User: The target is a bacterial DUF2007 domain-containing protein.
Target sequence: MVKIREYKSRKAADKASSYLMSKGIPAVIKGYVRVPKGLEHLKDNIVELSVPEHLYNKALEHLSQYESRLESERNQ
Starting nanobody, numbered sequentially along the chain: QVQLVESGGGLVQAGDSLTLSCAASGRTSSIYAVGWFRQHPGKEREFVASITWIGGNTYYADSVKGRFTISRDDVKNMVYLQMNSLKPEDTAVYYCAAELAYDSVRRPENYDYWGQGTQVTVSS

Folding the sequences together gives this model.
């Protein structure tokens, strides 16, 4: 499993994971608390999305299309 | 852990072209997207353009579409904003910024690291 995306929202990660699963790509979500170096007062809850390494390029293509559609909708 | 430095701003006349550069250093492999934002005097920062680090997808504000082009040099970790057909209303401080955790490329609140800005002034 290799990391393909990070999110600040579990909901966004769940939607992306469900999208990949609909394309036949298994995905795993794991949460972290990240403290940026030099910015320790700004700890973040990060949600990491991972996919099998052999499916990384296929997953990237699908996610890029999904994200492009999301950004087109948000431009409204 | 990402540092961004803008350059290329200046004073030009309406109709001129100008290229802004953004040099990224540090942990650049963690970047999802680099965006350009601008701040007009007395106003909030507004989205101009962005490019994803992997895949190279580009997005533009409607006000600059067809006039501005964002691009990236992967070897140099540089992001460029080519600005053509400049108008007086393009006068602003231009900032480059990096988003690590994806939410939206258009909102300044989602960008984690910011440059100090470069002034672009377009005289009529």
């Amino acid at each position: 499993m290799v990391k393909i995306r990070e999110y600040k929202s579990r909901k966004a990660a769940d939607k992306a994971s469900s999208y990949l699963m609909s394309k036949g790509i298994p995905a795993v979500i794991k949460g972290y608390v990240r403290v940026p170096k030099g910015l320790e007062h700004l700890k973040d809850n990060i949600v990491e999305l991972s996919v099998p390494e052999h499916l990384y390029n296929k997953a990237l293509e699908h996610l890029s299309q999904y994200e492009s559609r999301l950004e087109s909708e948000r431009n409204q | 852990q990402v540092q961004l430095v803008e350059s290329g701003g200046g004073l030009v006349q309406a109709g001129d072209s100008l290229t802004l550069s953004c040099a990224a250093s540090g942990r650049t492999s963690s970047i999802y997207a680099v965006g350009w934002f601008r701040q007009h005097p007395g106003k909030e920062r507004e989205f101009v353009a962005s490019i994803t680090w992997i895949g190279g997808n580009t997005y533009y504000a409607d006000s600059v579409k067809g006039r501005f082009t964002i691009s990236r040099d992967d070897v140099k970790n540089m992001v460029y904003l080519q600005m053509n057909s400049l108008k007086p209303e393009d006068t602003a401080v231009y900032y480059c910024a990096a988003e690590l955790a994806y939410d939206s490329v258009r909102r300044p609140e989602n960008y984690d690291y910011w440059g100090q800005g470069t002034q672009v002034t377009v005289s009529s």

Reply: The structures here are computed rather than measured, so every effect on binding is a prediction.

User: What does I54A do in the nanobody's CDR2?

Reply: It is expected to enhance affinity, and this design becomes the running best. Alanine rests against the target's helical L60, as isoleucine does. Elsewhere, binder N57 gains a hydrogen bond to the backbone of target S64, while binder D103 loses its salt bridge with target R74. Removing the branched side chain may let CDR2 settle better against the helix.

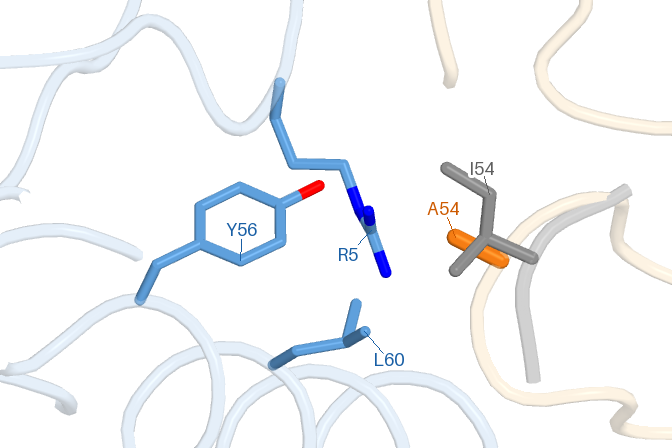
I54A is shown near target R5, Y56 and L60, with the old side chain gray, the new one orange and target residues blue. Each close-up shows one of several predicted models, with close polar atoms joined by dashes; the text counts only contacts that most of the models share.

User: With A54 in place, what about L100V in CDR3?

Reply: Predicted affinity is essentially unchanged, so the running best stays. Leucine only grazes target E6, and valine grazes E6 and R34. Neither engages these strand residues closely, which may be why the swap matters little.

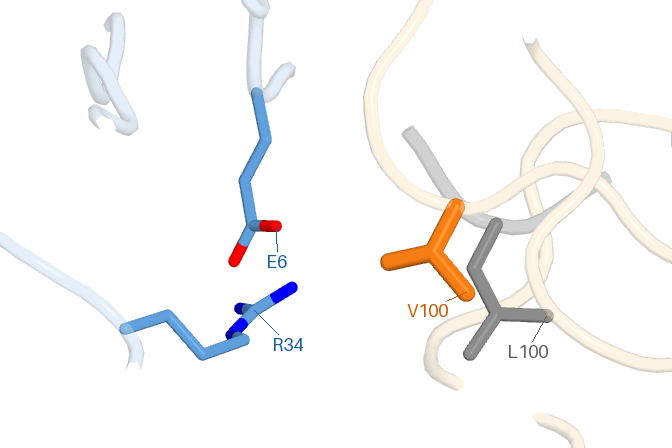
L100V is shown with target E6 and R34.

User: How does R106F fare, further along CDR3?

Reply: It is predicted to be severely damaging. The arginine lies against target N75 and hydrogen bonds to it, whereas the phenylalanine design has no reliable placement on the target. A nonpolar ring cannot supply that bond and probably suits this polar end of the helix poorly.

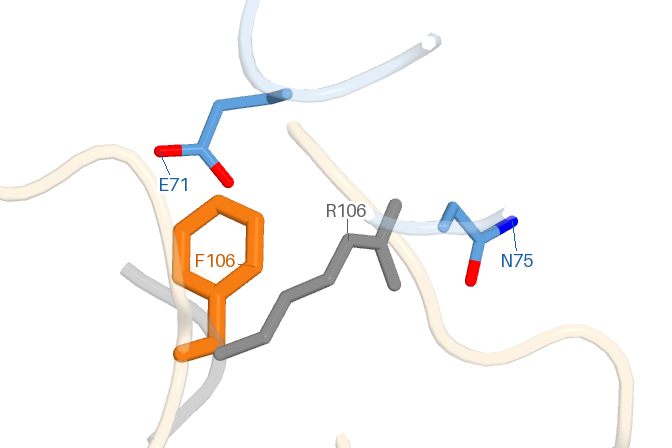
R106F is overlaid on the earlier design's pose, beside target E71 and N75.

User: What if D103Y, S104H and V105Y are made together?

Reply: This design is predicted to bind far more weakly. In the running best, the backbones of binder D103 and V105 hydrogen bond to target R74 and E71, respectively, while S104 sits against R74 and V105 against E71. With the edits, the binding mode becomes uncertain. Consecutive bulky rings may crowd the loop, but the blame cannot be divided from this design alone.

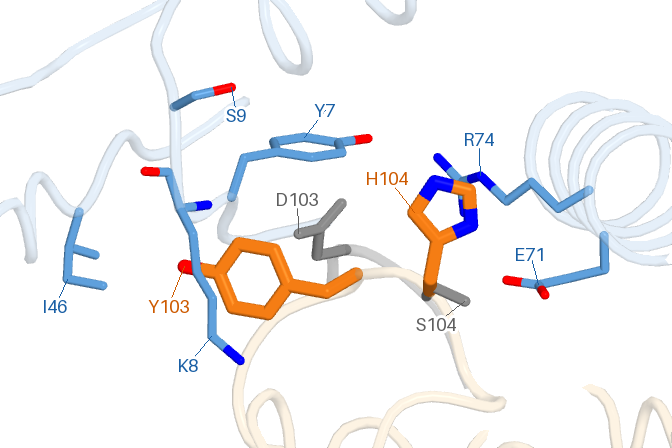
D103Y and S104H are overlaid on the earlier design's pose, with target Y7, K8, S9, I46, E71 and R74.

User: And D103Y by itself?

Reply: Predicted affinity decreases sharply, so this edit alone is enough to do serious harm. Aspartate reaches target R74 through its backbone, and with tyrosine no dependable complex emerges. Tyrosine has the same backbone groups, which suggests that its ring lacks room or distorts the loop.

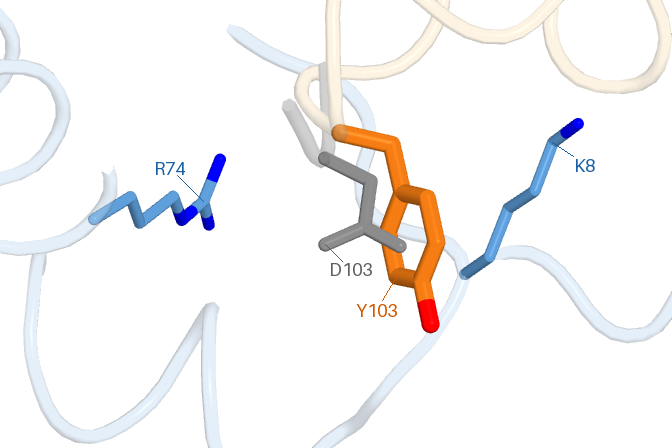
D103Y is shown with target K8 and R74.

User: What comes of combining A101L, V105R and D112E in CDR3?

Reply: The combination is expected to reduce affinity greatly. Beforehand, binder A101 nestles against target E6, Y7 and K8, V105 contacts E71 by packing and a backbone hydrogen bond, and D112 just reaches K8. Afterwards, the nanobody's position is unresolved. Leucine might overfill the alanine's space, though any of the edits could be responsible.

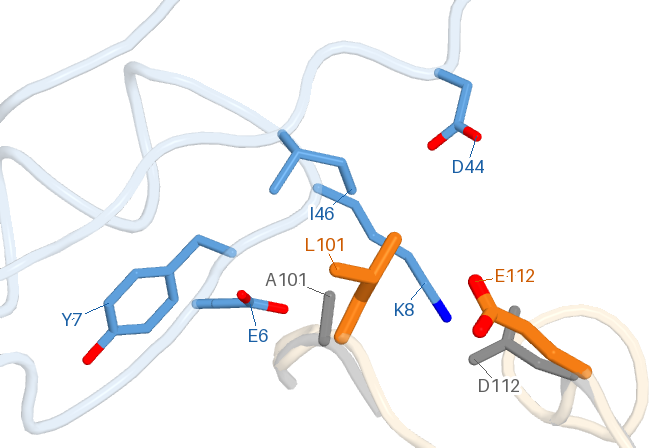
A101L and D112E are overlaid on the earlier design's pose, with target E6, Y7, K8, D44 and I46.

User: What happens with N110E, also in CDR3?

Reply: It is predicted to be tolerated, with no clear gain, and is not carried forward. Asparagine makes a backbone hydrogen bond to K8, in a target loop. Glutamate keeps that bond and adds a salt bridge to the lysine. The charges match, but the cost of shedding water may offset their attraction.

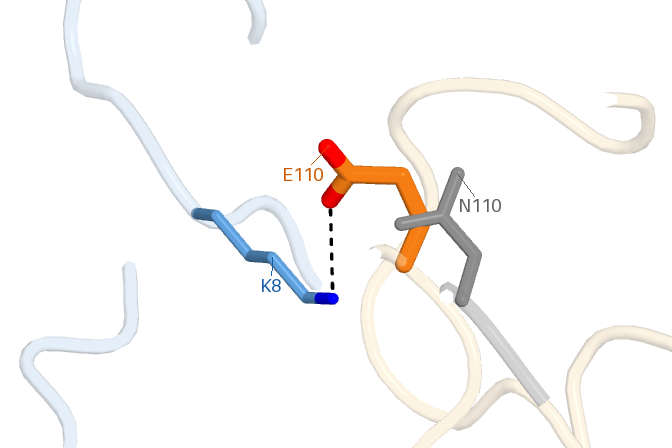
N110E is shown with target K8.

User: Returning to binder position 103, what does D103G do?

Reply: The design is predicted to bind more tightly and becomes the running best. Glycine gives up the backbone hydrogen bond to target R74 and only brushes that residue. Other contacts shift: the backbone of binder A54 bonds to target R5, and target E71 gains a hydrogen bond from binder S104 and a salt bridge from R106. Binder Y32 and Y102 lose their hydrogen bonds to target E67 and E71, respectively. Given the tyrosine result, I infer that this spot benefits from minimal bulk or a flexible backbone.

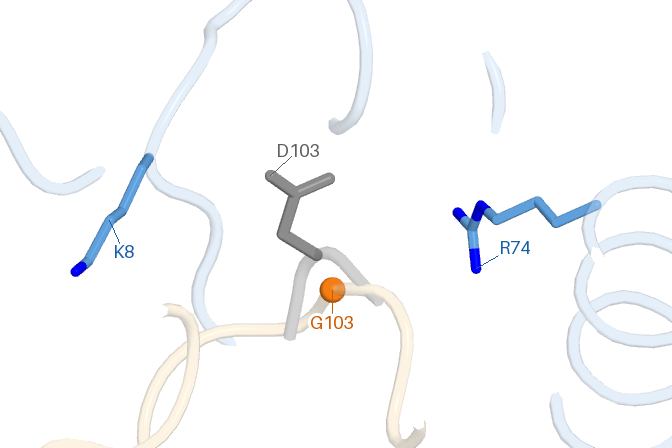
D103G is shown with target K8 and R74.

User: Building on A54 and G103, how about T52V in CDR2?

Reply: This edit is predicted to be advantageous and joins the running best. Threonine has no consistent contact with the target, and valine, similar in shape but lacking the hydroxyl, only skims target R5. So light a contact does not explain the gain.

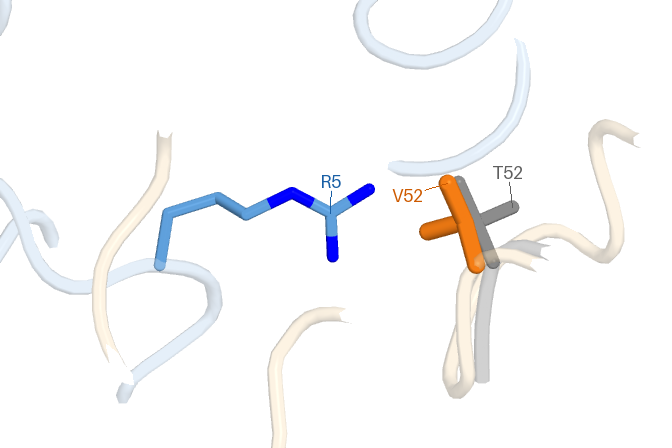
T52V is shown with target R5.

User: Moving to CDR1, what is the effect of Y32P?

Reply: A large decrease in affinity is predicted. The tyrosine lies against R5 on a target strand and E67 on the helix, while the proline design finds no convincing fit. Proline removes the broad aromatic surface that spans these residues, and it may also bend CDR1.

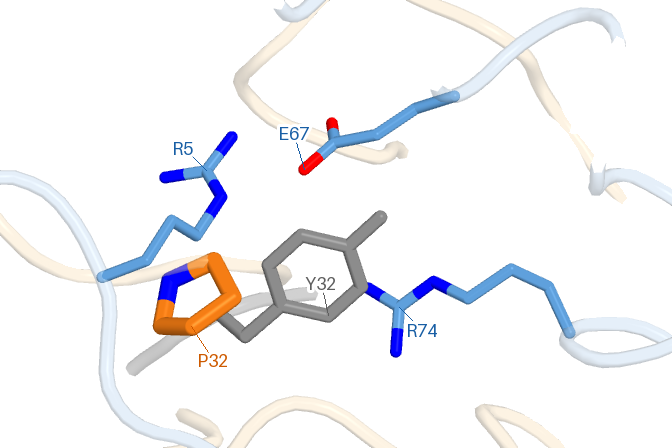
Y32P is shown with target R5, E67 and R74.

User: What about Y32K together with G55T and R106N?

Reply: Together they are predicted to be highly damaging. In the running best, binder Y32 contacts target R5 and E67, G55 in CDR2 lightly meets L60 and S64, and R106 pairs with E71 while leaning on N75. The edited design cannot be placed with confidence. Losing the ring, adding bulk at the glycine and removing the arginine's charge are all plausible causes, and none is isolated.

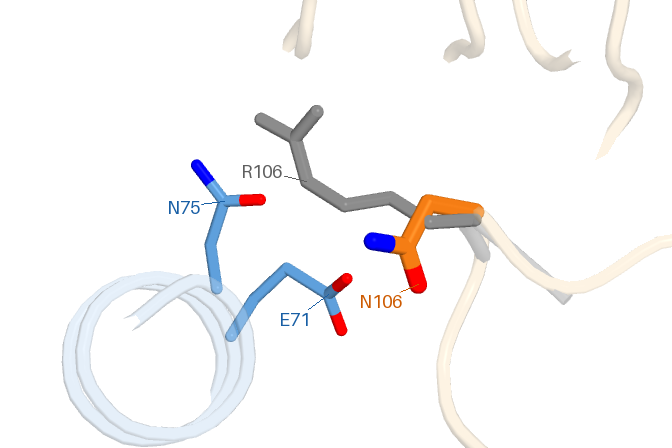
R106N is overlaid on the earlier design's pose, beside target E71 and N75.

User: And Y32R as a single edit?

Reply: It is expected to reduce affinity steeply. Tyrosine's packing against target R5 and E67 gives way to an ill-defined complex. Arginine could in principle pair with E67, but it would also bring positive charge near R5. Taken with proline, this suggests the position needs the shape of a neutral aromatic ring.

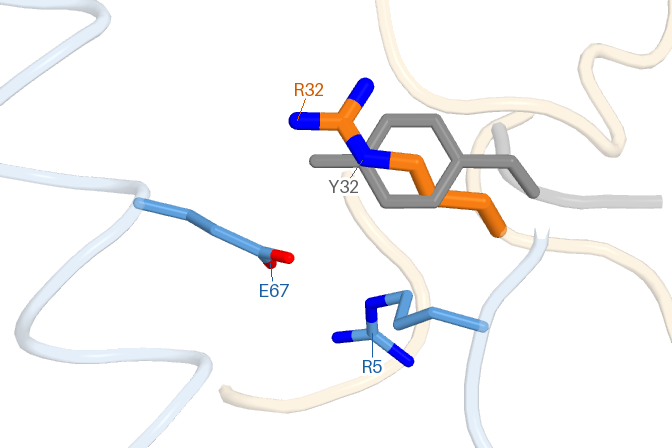
Y32R is shown with target R5 and E67.

User: Back in CDR2, what does A54M change?

Reply: Predicted affinity holds about level, and A54 stays. Methionine keeps both the backbone hydrogen bond to target R5 and the packing against L60. Since this long side chain is accommodated, the original isoleucine's drawback may be its branching rather than its size.

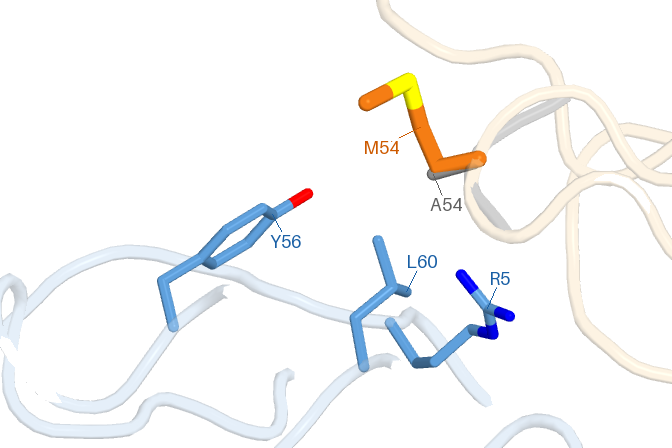
A54M is shown with target R5, Y56 and L60.

User: How does Y59L compare with the running best?

Reply: It is predicted to bind more weakly. The tyrosine, just past the CDR2 tip, covers S68 and E71 on the target helix, whereas leucine reaches only E71. The longer, flatter ring seems better able to span neighboring helical turns.

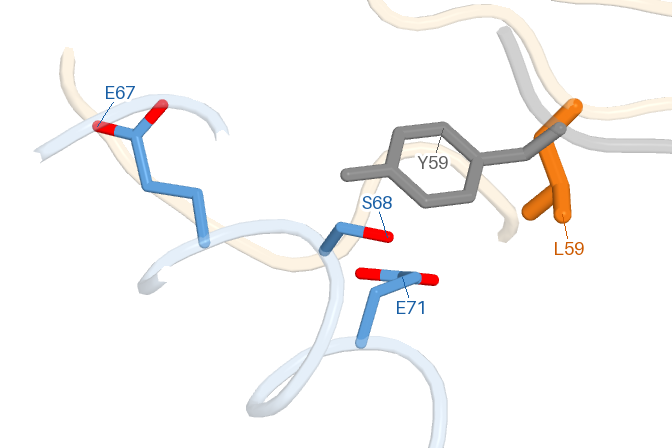
Y59L is shown with target E67, S68 and E71.

User: What about D112L, near the end of CDR3?

Reply: Predicted affinity decreases substantially. In the running best, the aspartate forms a salt bridge with target K8, and with leucine there is no trustworthy bound arrangement. A hydrophobic side chain cannot balance the lysine's charge, which probably contributes to the loss.

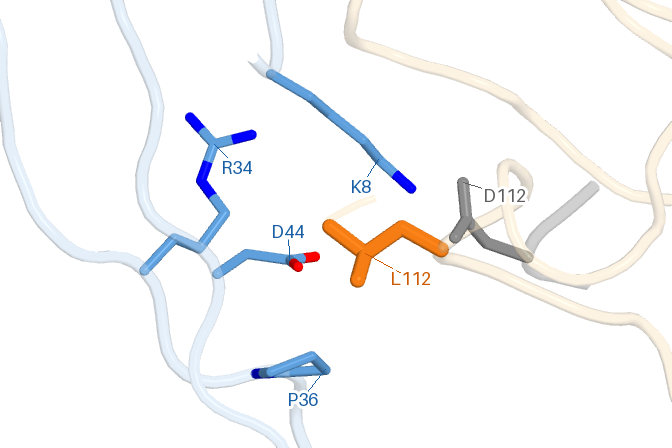
D112L is shown with target K8, R34, P36 and D44.

User: And S104N, in the middle of that loop?

Reply: This edit is expected to reduce affinity. Serine hydrogen bonds to target E71 and rests on R74, but asparagine keeps only the R74 contact. Binder Y59 also loses its packing with target S68, and V105 with E71. The larger amide may nudge the nanobody off the helix.

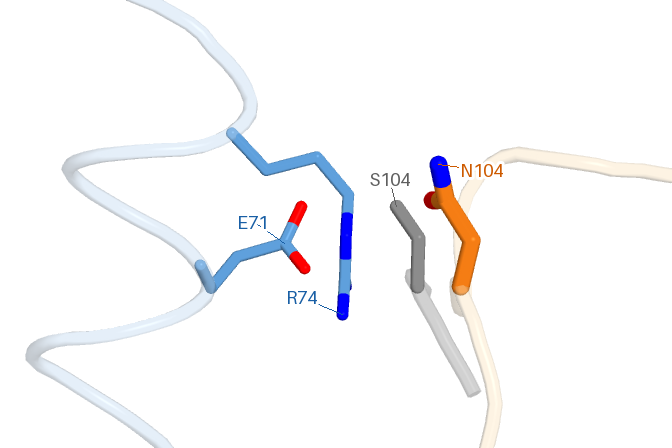
S104N is shown with target E71 and R74.

User: What does Y102E do in CDR3?

Reply: It is predicted to be very damaging. The tyrosine ties the target's strand and helix together: its backbone hydrogen bonds to the backbone of E6, it packs against Y7, E67 and R74, and it hydrogen bonds to R74. The glutamate design has no clear docking position. It likely suffers from losing the ring and putting negative charge near E67.

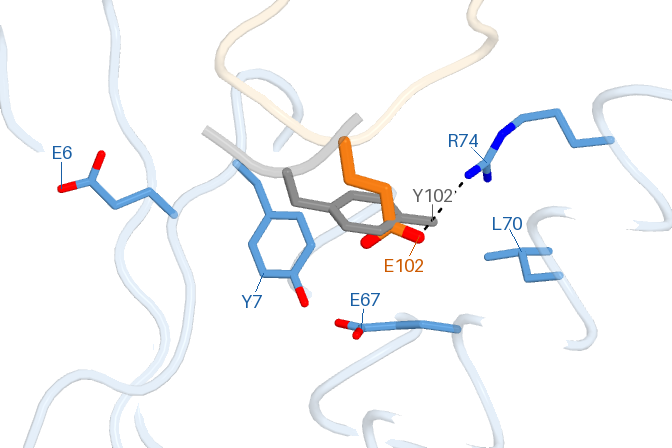
Y102E is shown with target E6, Y7, E67, L70 and R74.

User: What happens when R27M and I31L in CDR1 are combined with N110E?

Reply: Predicted affinity increases, making this the running best. Neither CDR1 position contacts the target consistently, before or after. In this background N110 has no lasting contact either, while E110 makes a backbone hydrogen bond and a salt bridge with target K8. Binder E99 also pairs with K8, and L100 settles against target R34, although S104 and R106 lose their polar bonds to E71. The acidic cluster around K8 may help, but N110E alone is neutral in the earlier background, so no single edit can take the credit.

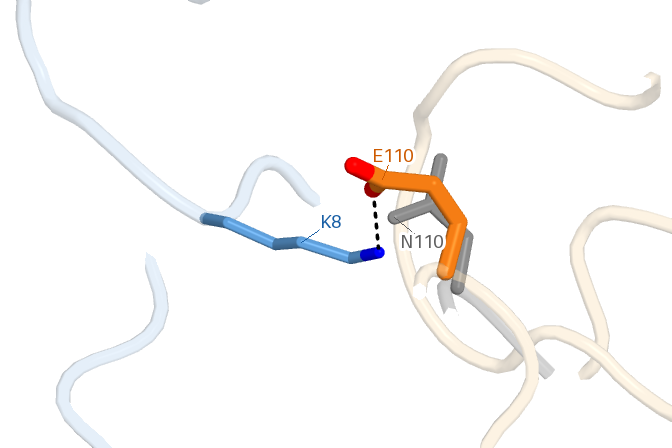
N110E is shown with target K8.

User: Which design is best overall, and what does this target want from a binder?

Reply: That last design is best, carrying R27M, I31L, T52V, I54A, D103G and N110E. It is predicted to bind far more tightly than the starting nanobody, with a confidently modelled interface.

Final sequence: QVQLVESGGGLVQAGDSLTLSCAASGMTSSLYAVGWFRQHPGKEREFVASIVWAGGNTYYADSVKGRFTISRDDVKNMVYLQMNSLKPEDTAVYYCAAELAYGSVRRPEEYDYWGQGTQVTVSS

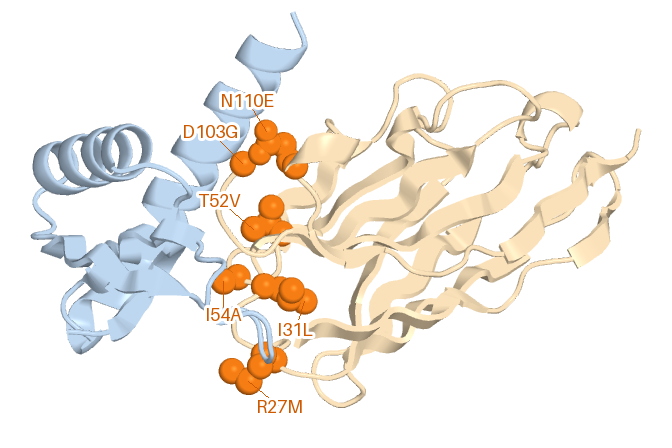
The final complex is shown with the target pale blue, the binder pale orange and side chains that differ from the start as orange spheres.

The predictions favor aromatic residues at the heart of the interface: binder Y32 across target R5 and E67, Y102 among Y7, E67 and R74, and Y59 over S68 and E71. Backbone hydrogen bonds from binder A54, Y102 and V105 secure target R5, E6 and E71, respectively.

In CDR3, they favor glycine at 103, serine at 104 and arginine at 106 beside target N75. Target K8 appears to suit acidic partners, supplied by binder E99 and E110 in the final design, and D112 is worth retaining. In CDR2, valine is preferred to threonine at 52, and alanine or methionine to isoleucine at 54.

They argue against replacing those tyrosines with the nonaromatic residues tried, enlarging binder positions 103 or 104, or putting hydrophobic side chains at 106 or 112.